User: The target is a YgiT-type zinc finger protein, and the binder is a nanobody, with residues numbered sequentially along each chain.

Target: MLAKAPRLSTANEFGALIRVRCHGCRTRRHYRPLDLIAVFDNIPVLDLAPRFRCQKCSSAEFVQAEIWLPWPNEWPGLEIRELVRVDTVRRPVWKDVKV

Starting nanobody: QVQLQESGGGLVQAGGSLRLSCAASGNTFSININGWYRQAPGKERELVASISSDGSTNYADSVKGRFTISRDNAKNTVYLQMNSLKPEDTAVYYCAALVEVRDGSGRPVAKQFLYWGQGTQVTVSS

Co-folded model of the target and the binder:
Amino acid sequence: MLAKAPRLSTANEFGALIRVRCHGCRTRRHYRPLDLIAVFDNIPVLDLAPRFRCQKCSSAEFVQAEIWLPWPNEWPGLEIRELVRVDTVRRPVWKDVKV
Amino acid sequence: QVQLQESGGGLVQAGGSLRLSCAASGNTFSININGWYRQAPGKERELVASISSDGSTNYADSVKGRFTISRDNAKNTVYLQMNSLKPEDTAVYYCAALVEVRDGSGRPVAKQFLYWGQGTQVTVSS
Repeated sequence: MLAKAPRLSTANEFGALIRVRCHGCRTRRHYRPLDLIAVFDNIPVLDLAPRFRCQKCSSAEFVQAEIWLPWPNEWPGLEIRELVRVDTVRRPVWKDVKV
Repeated sequence: QVQLQESGGGLVQAGGSLRLSCAASGNTFSININGWYRQAPGKERELVASISSDGSTNYADSVKGRFTISRDNAKNTVYLQMNSLKPEDTAVYYCAALVEVRDGSGRPVAKQFLYWGQGTQVTVSS
């Protein structure tokens, strides 16, 4: 069987979280997979990294995303970045025409 | 590369039990999560149970209390004990493994791959 890149839905099925971290700055955030699906659709977890910027270095170069299931002793007090809402904005596109 | 081989499927009467096994083999790697999925004819594949390397488990509501997932870390083998089987449990059962890959310098990377077994048929007669 050939390996496949797991998607955000894979992480949700396993009851896991998504860990997004910067290796250079050692910053990290944890997300629920369903929240990320609401933002980005059901993409491969590998494709998440370009969507994020490290708050310290303002770069995606060292950003990594992975499926992470906390150990039982890691769940108490775990901080999760929770989606509040996804806003829709109007983005006009114009072209010039001669009449 | 990782190979997953399921065994233990077959025909069983309703109310009976089966124990599925899935042995992992291949080059050096870390398995983060094992899962069992099933697919009945005409239905989408669904997760039945999952277990992390530390033993944390998750179950579909339809199998809670009847199925138990477990893992023998020394054998790289995951099991699904299926009790009180119903005709609705009839499906091909697939083993899955979420594997962590390291880069060329040996650092763990956020590159994970999902491997699948070949599937084993479970048929529950009424």

Advisor: All structures and binding effects here are computed rather than measured, so they may be mistaken.

User: What happens with N58K in the binder's CDR2 together with P108R in CDR3?

Advisor: This variant ranks better than the start and becomes the best design so far. K58 keeps the hydrogen bond that N58 makes to the backbone of target E13. P108 only grazes target H23 and Q64, and R108 has no consistent partner, but the backbone of nearby binder A110 gains a hydrogen bond to Q64. Removing the rigid proline may let the loop adjust, though neither edit can be credited alone.

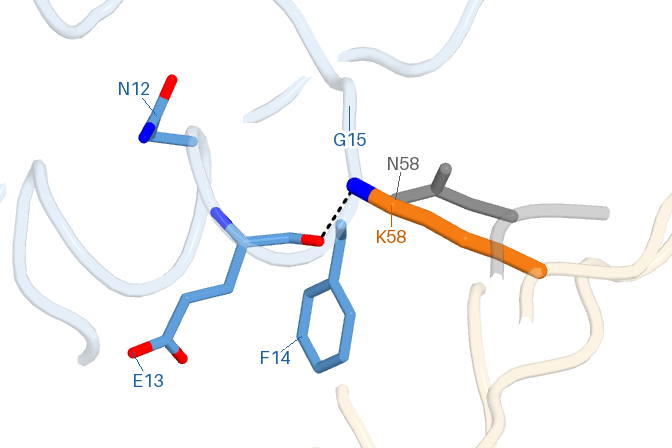
N58K beside target N12, E13, F14 and G15, with the old side chain gray, the new one orange and target residues blue. Each close-up shows one of several predicted models, with close polar atoms joined by dashes; some don't hold up in repeat predictions, and the text doesn't count them.

User: How does V109T in CDR3 fare?

Advisor: V109T is disfavored by the calculation, so valine stays. Neither side chain has a lasting contact with the target. However, binder A110 trades its hydrogen bond to target Q64 for simple packing, and binder F113 loses contact with target A3, which suggests an indirect effect through the loop's shape.

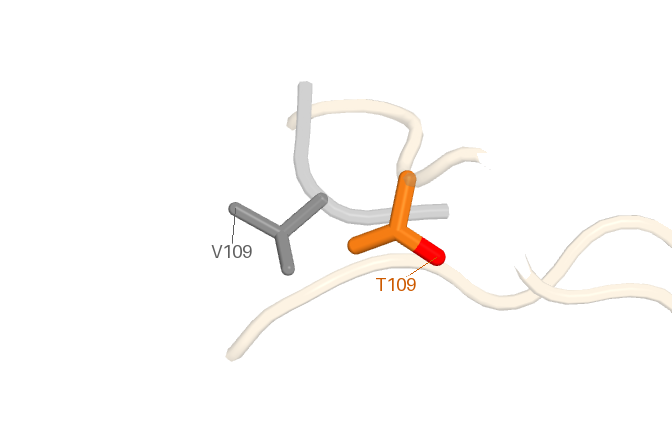
V109T, with no target residue near enough to be drawn.

User: What about D54F in CDR2?

Advisor: D54F ranks far worse than the best design so far and is not kept. D54 rests against target W71, whereas the variant cannot be placed reliably on the target. Phenylalanine is ordinarily a reasonable partner for tryptophan, so the contacts do not explain this result.

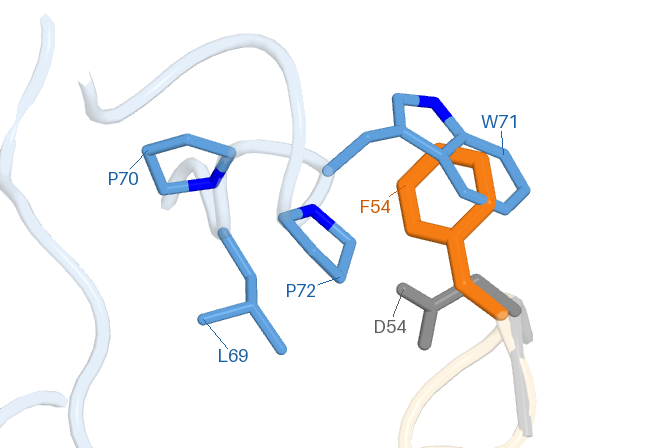
D54F laid onto the earlier design's pose, with target L69, P70, W71 and P72.

User: And Q112M in CDR3?

Advisor: Q112M is predicted to be very harmful. Q112 lies against target E66 and I67 and hydrogen-bonds to the I67 backbone, while the variant has no dependable binding arrangement. Methionine has a similar length but lacks the amide, so losing that bond is a plausible cause.

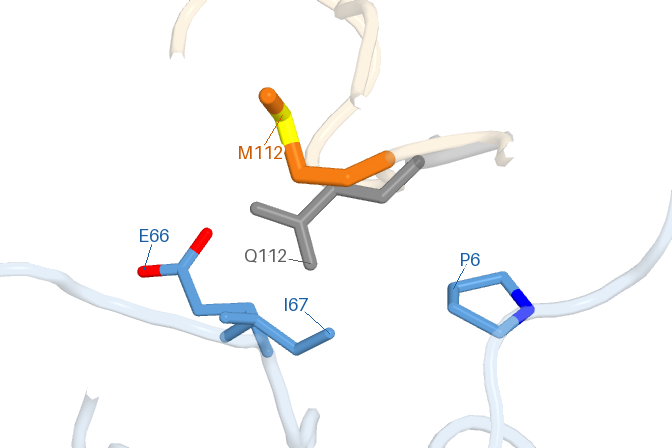
Q112M superimposed on the earlier pose, near target P6, E66 and I67.

User: What does Q112V do at the same position?

Advisor: Q112V also ranks far worse, and glutamine stays. The contacts with target E66 and I67 give way to an uncertain placement. Valine is short and branched where methionine is long and flexible, but neither side chain can replace the amide's hydrogen bond, which suggests that hydrophobic contact is not enough here.

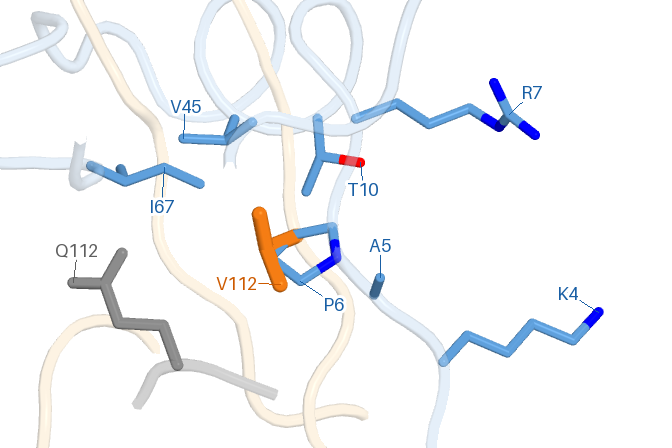
Q112V on the earlier pose, with target residues including P6, T10 and I67.

User: How does S56N in CDR2 compare?

Advisor: S56N ranks worse and is dropped. Serine only brushes target P72, while the larger asparagine leans on target W71. The contacts give no clear reason for the decline, but they show that added contact need not improve a design.

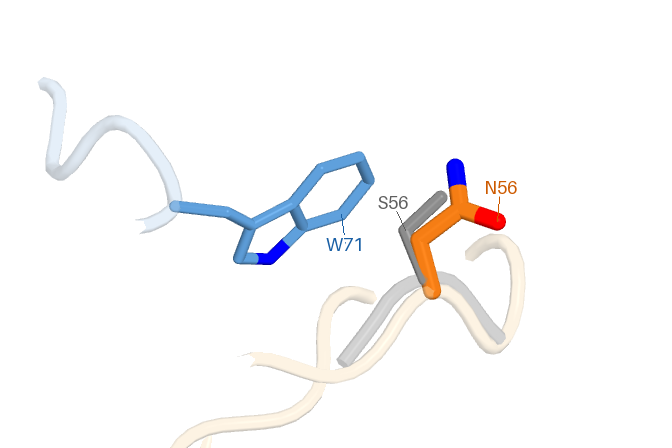
S56N beside target W71, with the old binder laid onto the new pose.

User: What is the effect of I33N in CDR1?

Advisor: The calculation strongly disfavors I33N, so isoleucine remains. I33 sits against target F14 and L69, both hydrophobic, and with asparagine no trustworthy complex emerges. A polar amide there would probably give up its bonds to water without finding replacements.

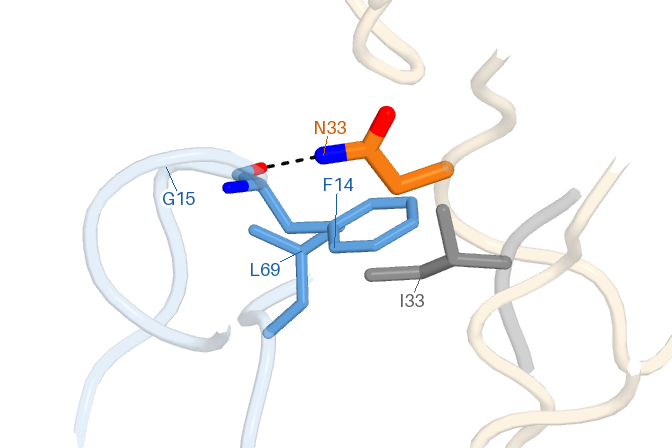
I33N with target F14, G15 and L69.

User: What about L114F in CDR3?

Advisor: L114F is predicted to be very harmful and is left out. L114 makes a backbone-to-backbone hydrogen bond with target K4 and nestles against target P6, T10 and F14. With phenylalanine, the binder's position becomes uncertain. The ring is still hydrophobic, but it may be too broad to fit while the backbones stay paired.

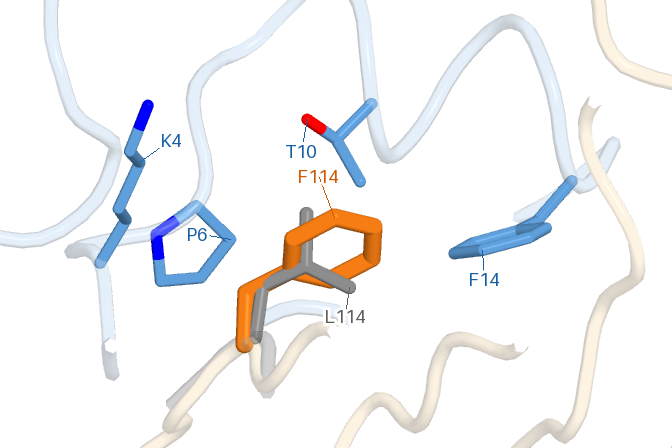
L114F overlaid on the earlier pose, among target K4, P6, T10 and F14.

User: And the neighboring edit, F113I?

Advisor: F113I ranks far better, and it joins N58K and P108R in the best design so far. Both side chains contact target A3, so the differences lie elsewhere. Binder K58 now meets target F14, and binder R108 meets target H23. The backbone hydrogen bond to target Q64 passes from binder A110 to V109, and binder E100 is no longer close to the similarly negative target E66 in this model. The smaller, branched isoleucine may help CDR3 settle against the target.

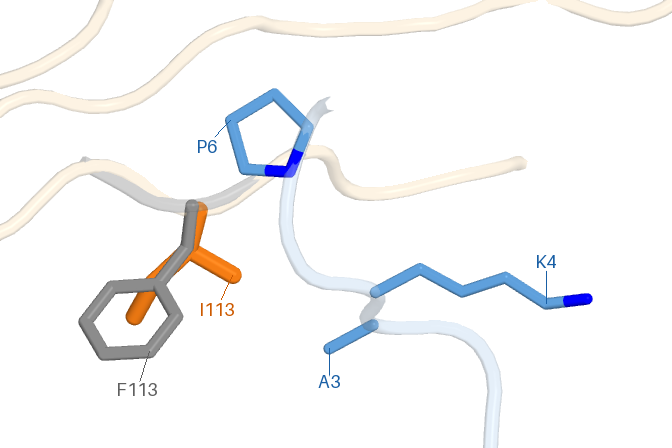
F113I next to target A3, K4 and P6.

User: What comes of combining S52Y and D54N in CDR2?

Advisor: The pair is disfavored by the calculation, and neither edit is kept. Y52 presses against target L69, which serine scarcely reaches, and N54 retains the aspartate's contact with target W71. Meanwhile, binder I33 loses target L69 and binder K58 loses target F14. The tyrosine might displace existing packing, but this variant does not separate the two edits.

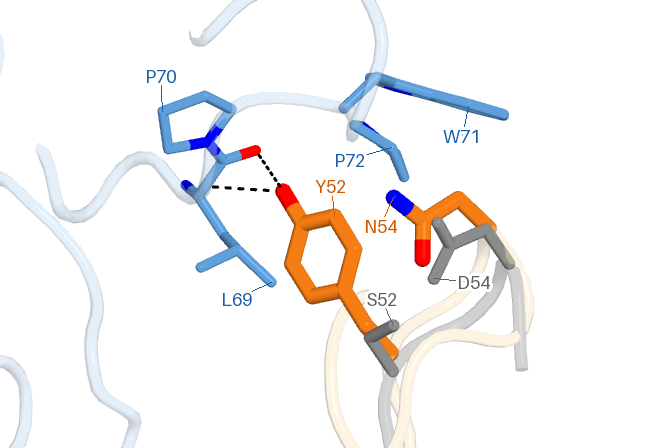
S52Y and D54N with target L69, P70, W71 and P72.

User: How does Y115N in CDR3 turn out?

Advisor: Y115N ranks far worse, so tyrosine stays. Y115 lies against target A3, and the variant finds no convincing position on the target. A small polar side chain probably cannot cover the alanine's methyl group as a broad ring does.

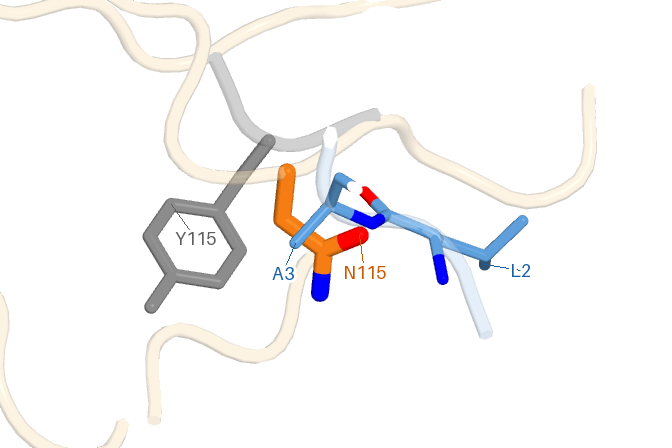
Y115N placed on the earlier pose, beside target L2 and A3.

User: What happens with L98Y, also in CDR3?

Advisor: L98Y is strongly disfavored by the calculation and is discarded. L98 fits among target P6, F14 and I67, a nonpolar cluster well suited to leucine. The variant yields no reliable complex, perhaps because there is neither room for the ring nor a partner for its hydroxyl.

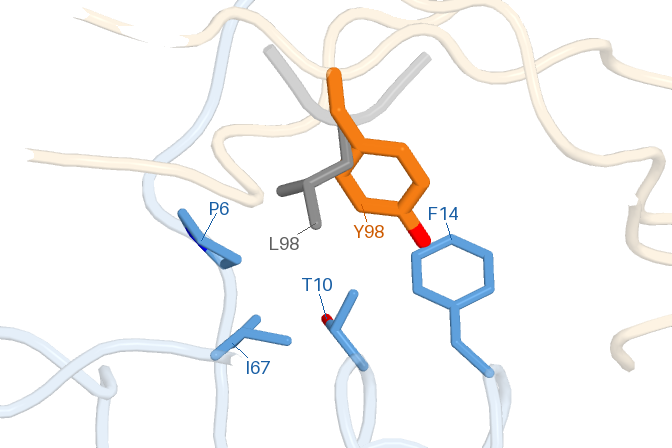
L98Y on the earlier pose, with target P6, T10, F14 and I67.

User: And S50L in CDR2?

Advisor: S50L is predicted to be very harmful, and serine is retained. S50 already touches target F14, and with leucine the binding arrangement is unresolved. Although leucine suits an aromatic neighbor chemically, the space here may admit only a small side chain.

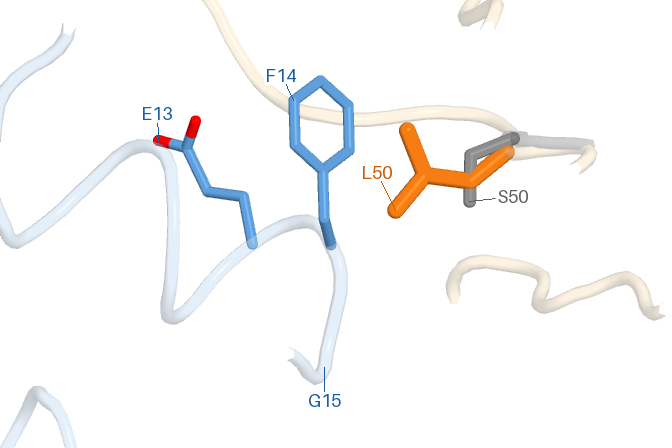
S50L laid onto the earlier pose, near target E13, F14 and G15.

User: What does D54F do in the present background?

Advisor: Here D54F ranks better and is carried into the best design so far. Where aspartate contacts only target W71, phenylalanine spreads across target L69, P70, W71 and P72, a loop whose nonpolar surfaces suit an aromatic ring. The same edit ranks far worse in the earlier background, which differs only in lacking F113I. Possibly I113 steadies the overall fit enough for the ring to use this patch.

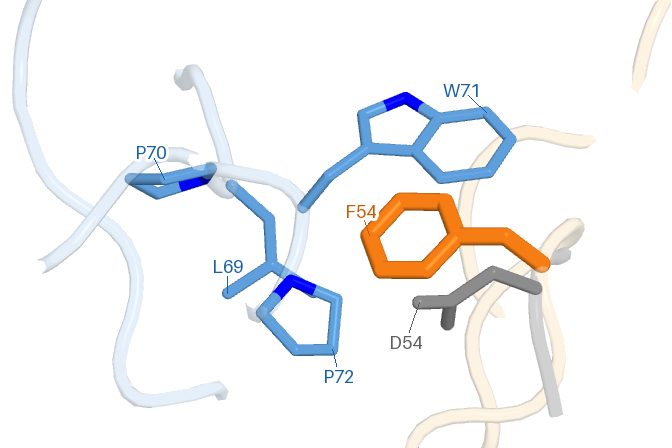
D54F with target L69, P70, W71 and P72.

User: How about V109T together with I113Y in CDR3?

Advisor: That variant ranks far worse and is set aside. V109 has no persistent target contact in the current model, and T109 only skims target E66. Y113 touches target A3 as isoleucine does, but binder framework residue W116 loses its backbone-to-backbone hydrogen bond with target L2. Disturbed backbone pairing may be the cost, though this variant alone cannot assign it to either edit.

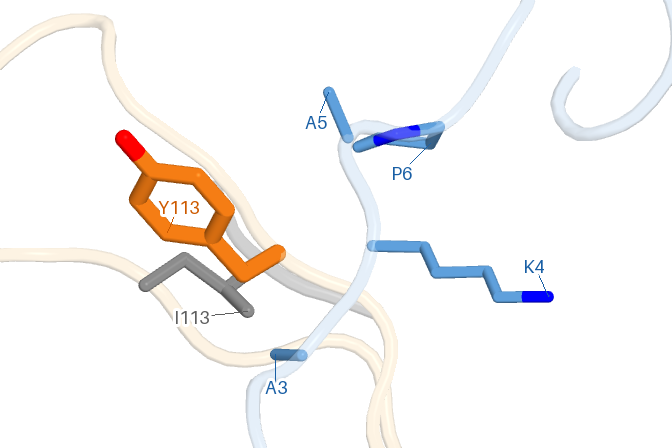
I113Y with target A3, K4, A5 and P6.

User: What if I113Y is paired with S30N in CDR1?

Advisor: The calculation strongly disfavors this pair too, so neither edit is adopted. Binder position 30 has no regular target partner before or after. Y113 exchanges the isoleucine's packing against target A3 for glancing contact with A3, K4 and P6. The hydrogen bonds from binder W116 to target L2 and from binder K58 to the target E13 backbone both disappear. Suspicion falls on the shared I113Y, although neither pair isolates it.

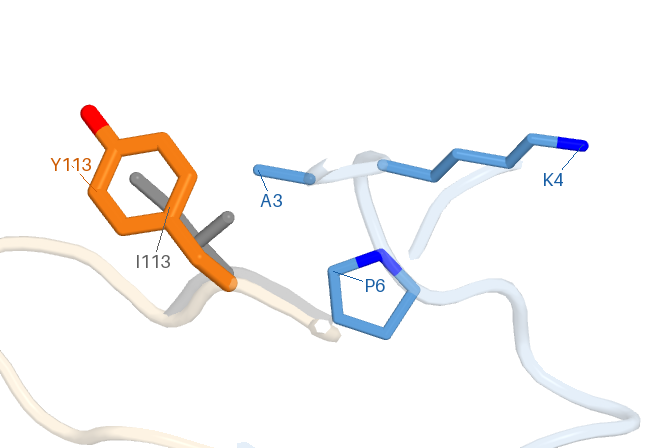
I113Y beside target A3, K4 and P6.

User: What is the outcome of F54G in CDR2?

Advisor: F54G is predicted to be very harmful, so phenylalanine stays. F54 covers the target loop from L69 to P72, whereas glycine hardly reaches W71. This supports a role for the ring's packing in this background, though glycine's flexibility could also contribute.

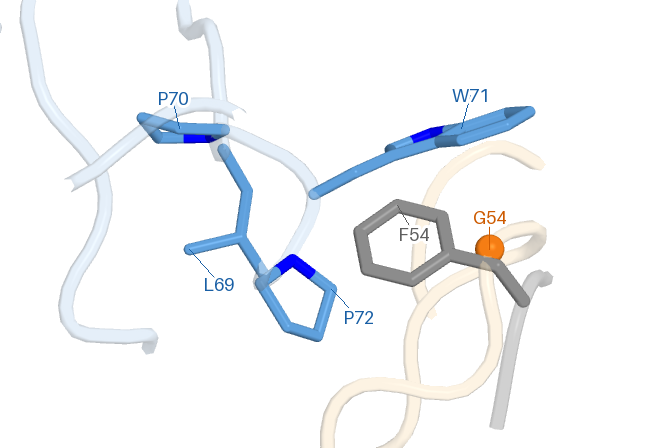
F54G near target L69, P70, W71 and P72.

User: And I113Y by itself?

Advisor: I113Y alone ranks far worse, and isoleucine is kept. Packing against target A3 gives way to faint contact with A3, K4 and P6, and the binder shifts on the target. Binder F54 loses target P70, and binder K58 loses target F14 and G15. This edit is therefore enough for a large predicted penalty without V109T or S30N. Since phenylalanine also ranks well below isoleucine, an aromatic ring here may disturb how the whole binder sits.

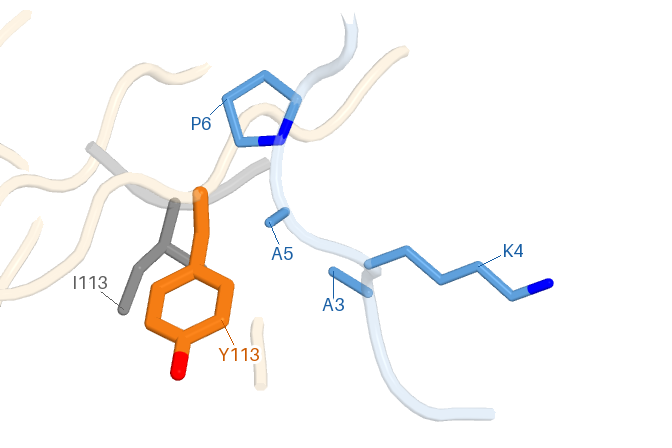
I113Y alongside target A3, K4, A5 and P6.

User: Which design is best overall?

Advisor: It is the one carrying D54F, N58K, P108R and F113I. It ranks far better than the start, and its interface is predicted with confidence.

Final nanobody: QVQLQESGGGLVQAGGSLRLSCAASGNTFSININGWYRQAPGKERELVASISSFGSTKYADSVKGRFTISRDNAKNTVYLQMNSLKPEDTAVYYCAALVEVRDGSGRRVAKQILYWGQGTQVTVSS

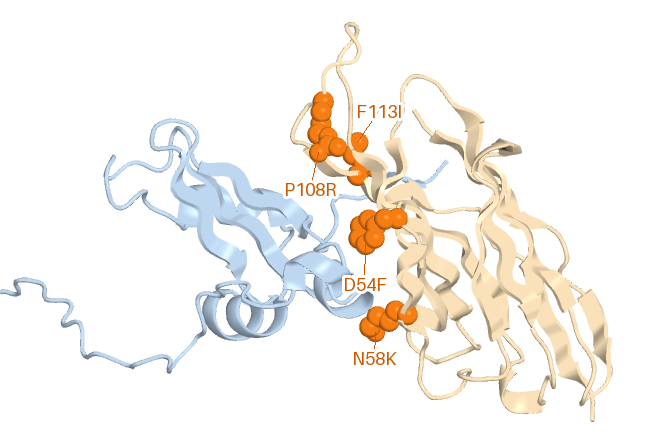
The whole final complex, with the target pale blue, the binder pale orange and side chains that differ from the start as orange spheres.

User: What does this target want from a binder?

Advisor: The predictions favor closely fitted, mostly nonpolar packing around target F14 and nearby P6, I67 and L69. Binder I33, L98 and L114 supply medium-sized aliphatic side chains, while position 50 appears to need a small one. Framework Y37 and L47 also contact target E13 and F14, with Y37 hydrogen-bonding to E13, though no variant tests them.

Along the target strand from L2 to K4, the favored design pairs backbones through binder L114 and W116, with branched I113 and aromatic Y115 against target A3. Binder position 112 favors glutamine, probably for its hydrogen bond to the target I67 backbone. Phenylalanine at binder position 54 covers the target loop from L69 to P72, but is predicted to help only with I113 present. Binder K58 and R108 are supported only as a pair. Binder E100 is again near target E66 in the final model, so relief of that repulsion is not a lasting feature.

The predictions argue against aromatic rings at binder positions 98, 113 and 114, leucine at 50, asparagine at 33 or 115, nonpolar replacements at 112 and glycine at 54. They also disfavor, less severely, S56N, V109T and the combination of S52Y with D54N. Overall, they favor added hydrophobic contact only where the existing packing and backbone hydrogen bonds can stay in place.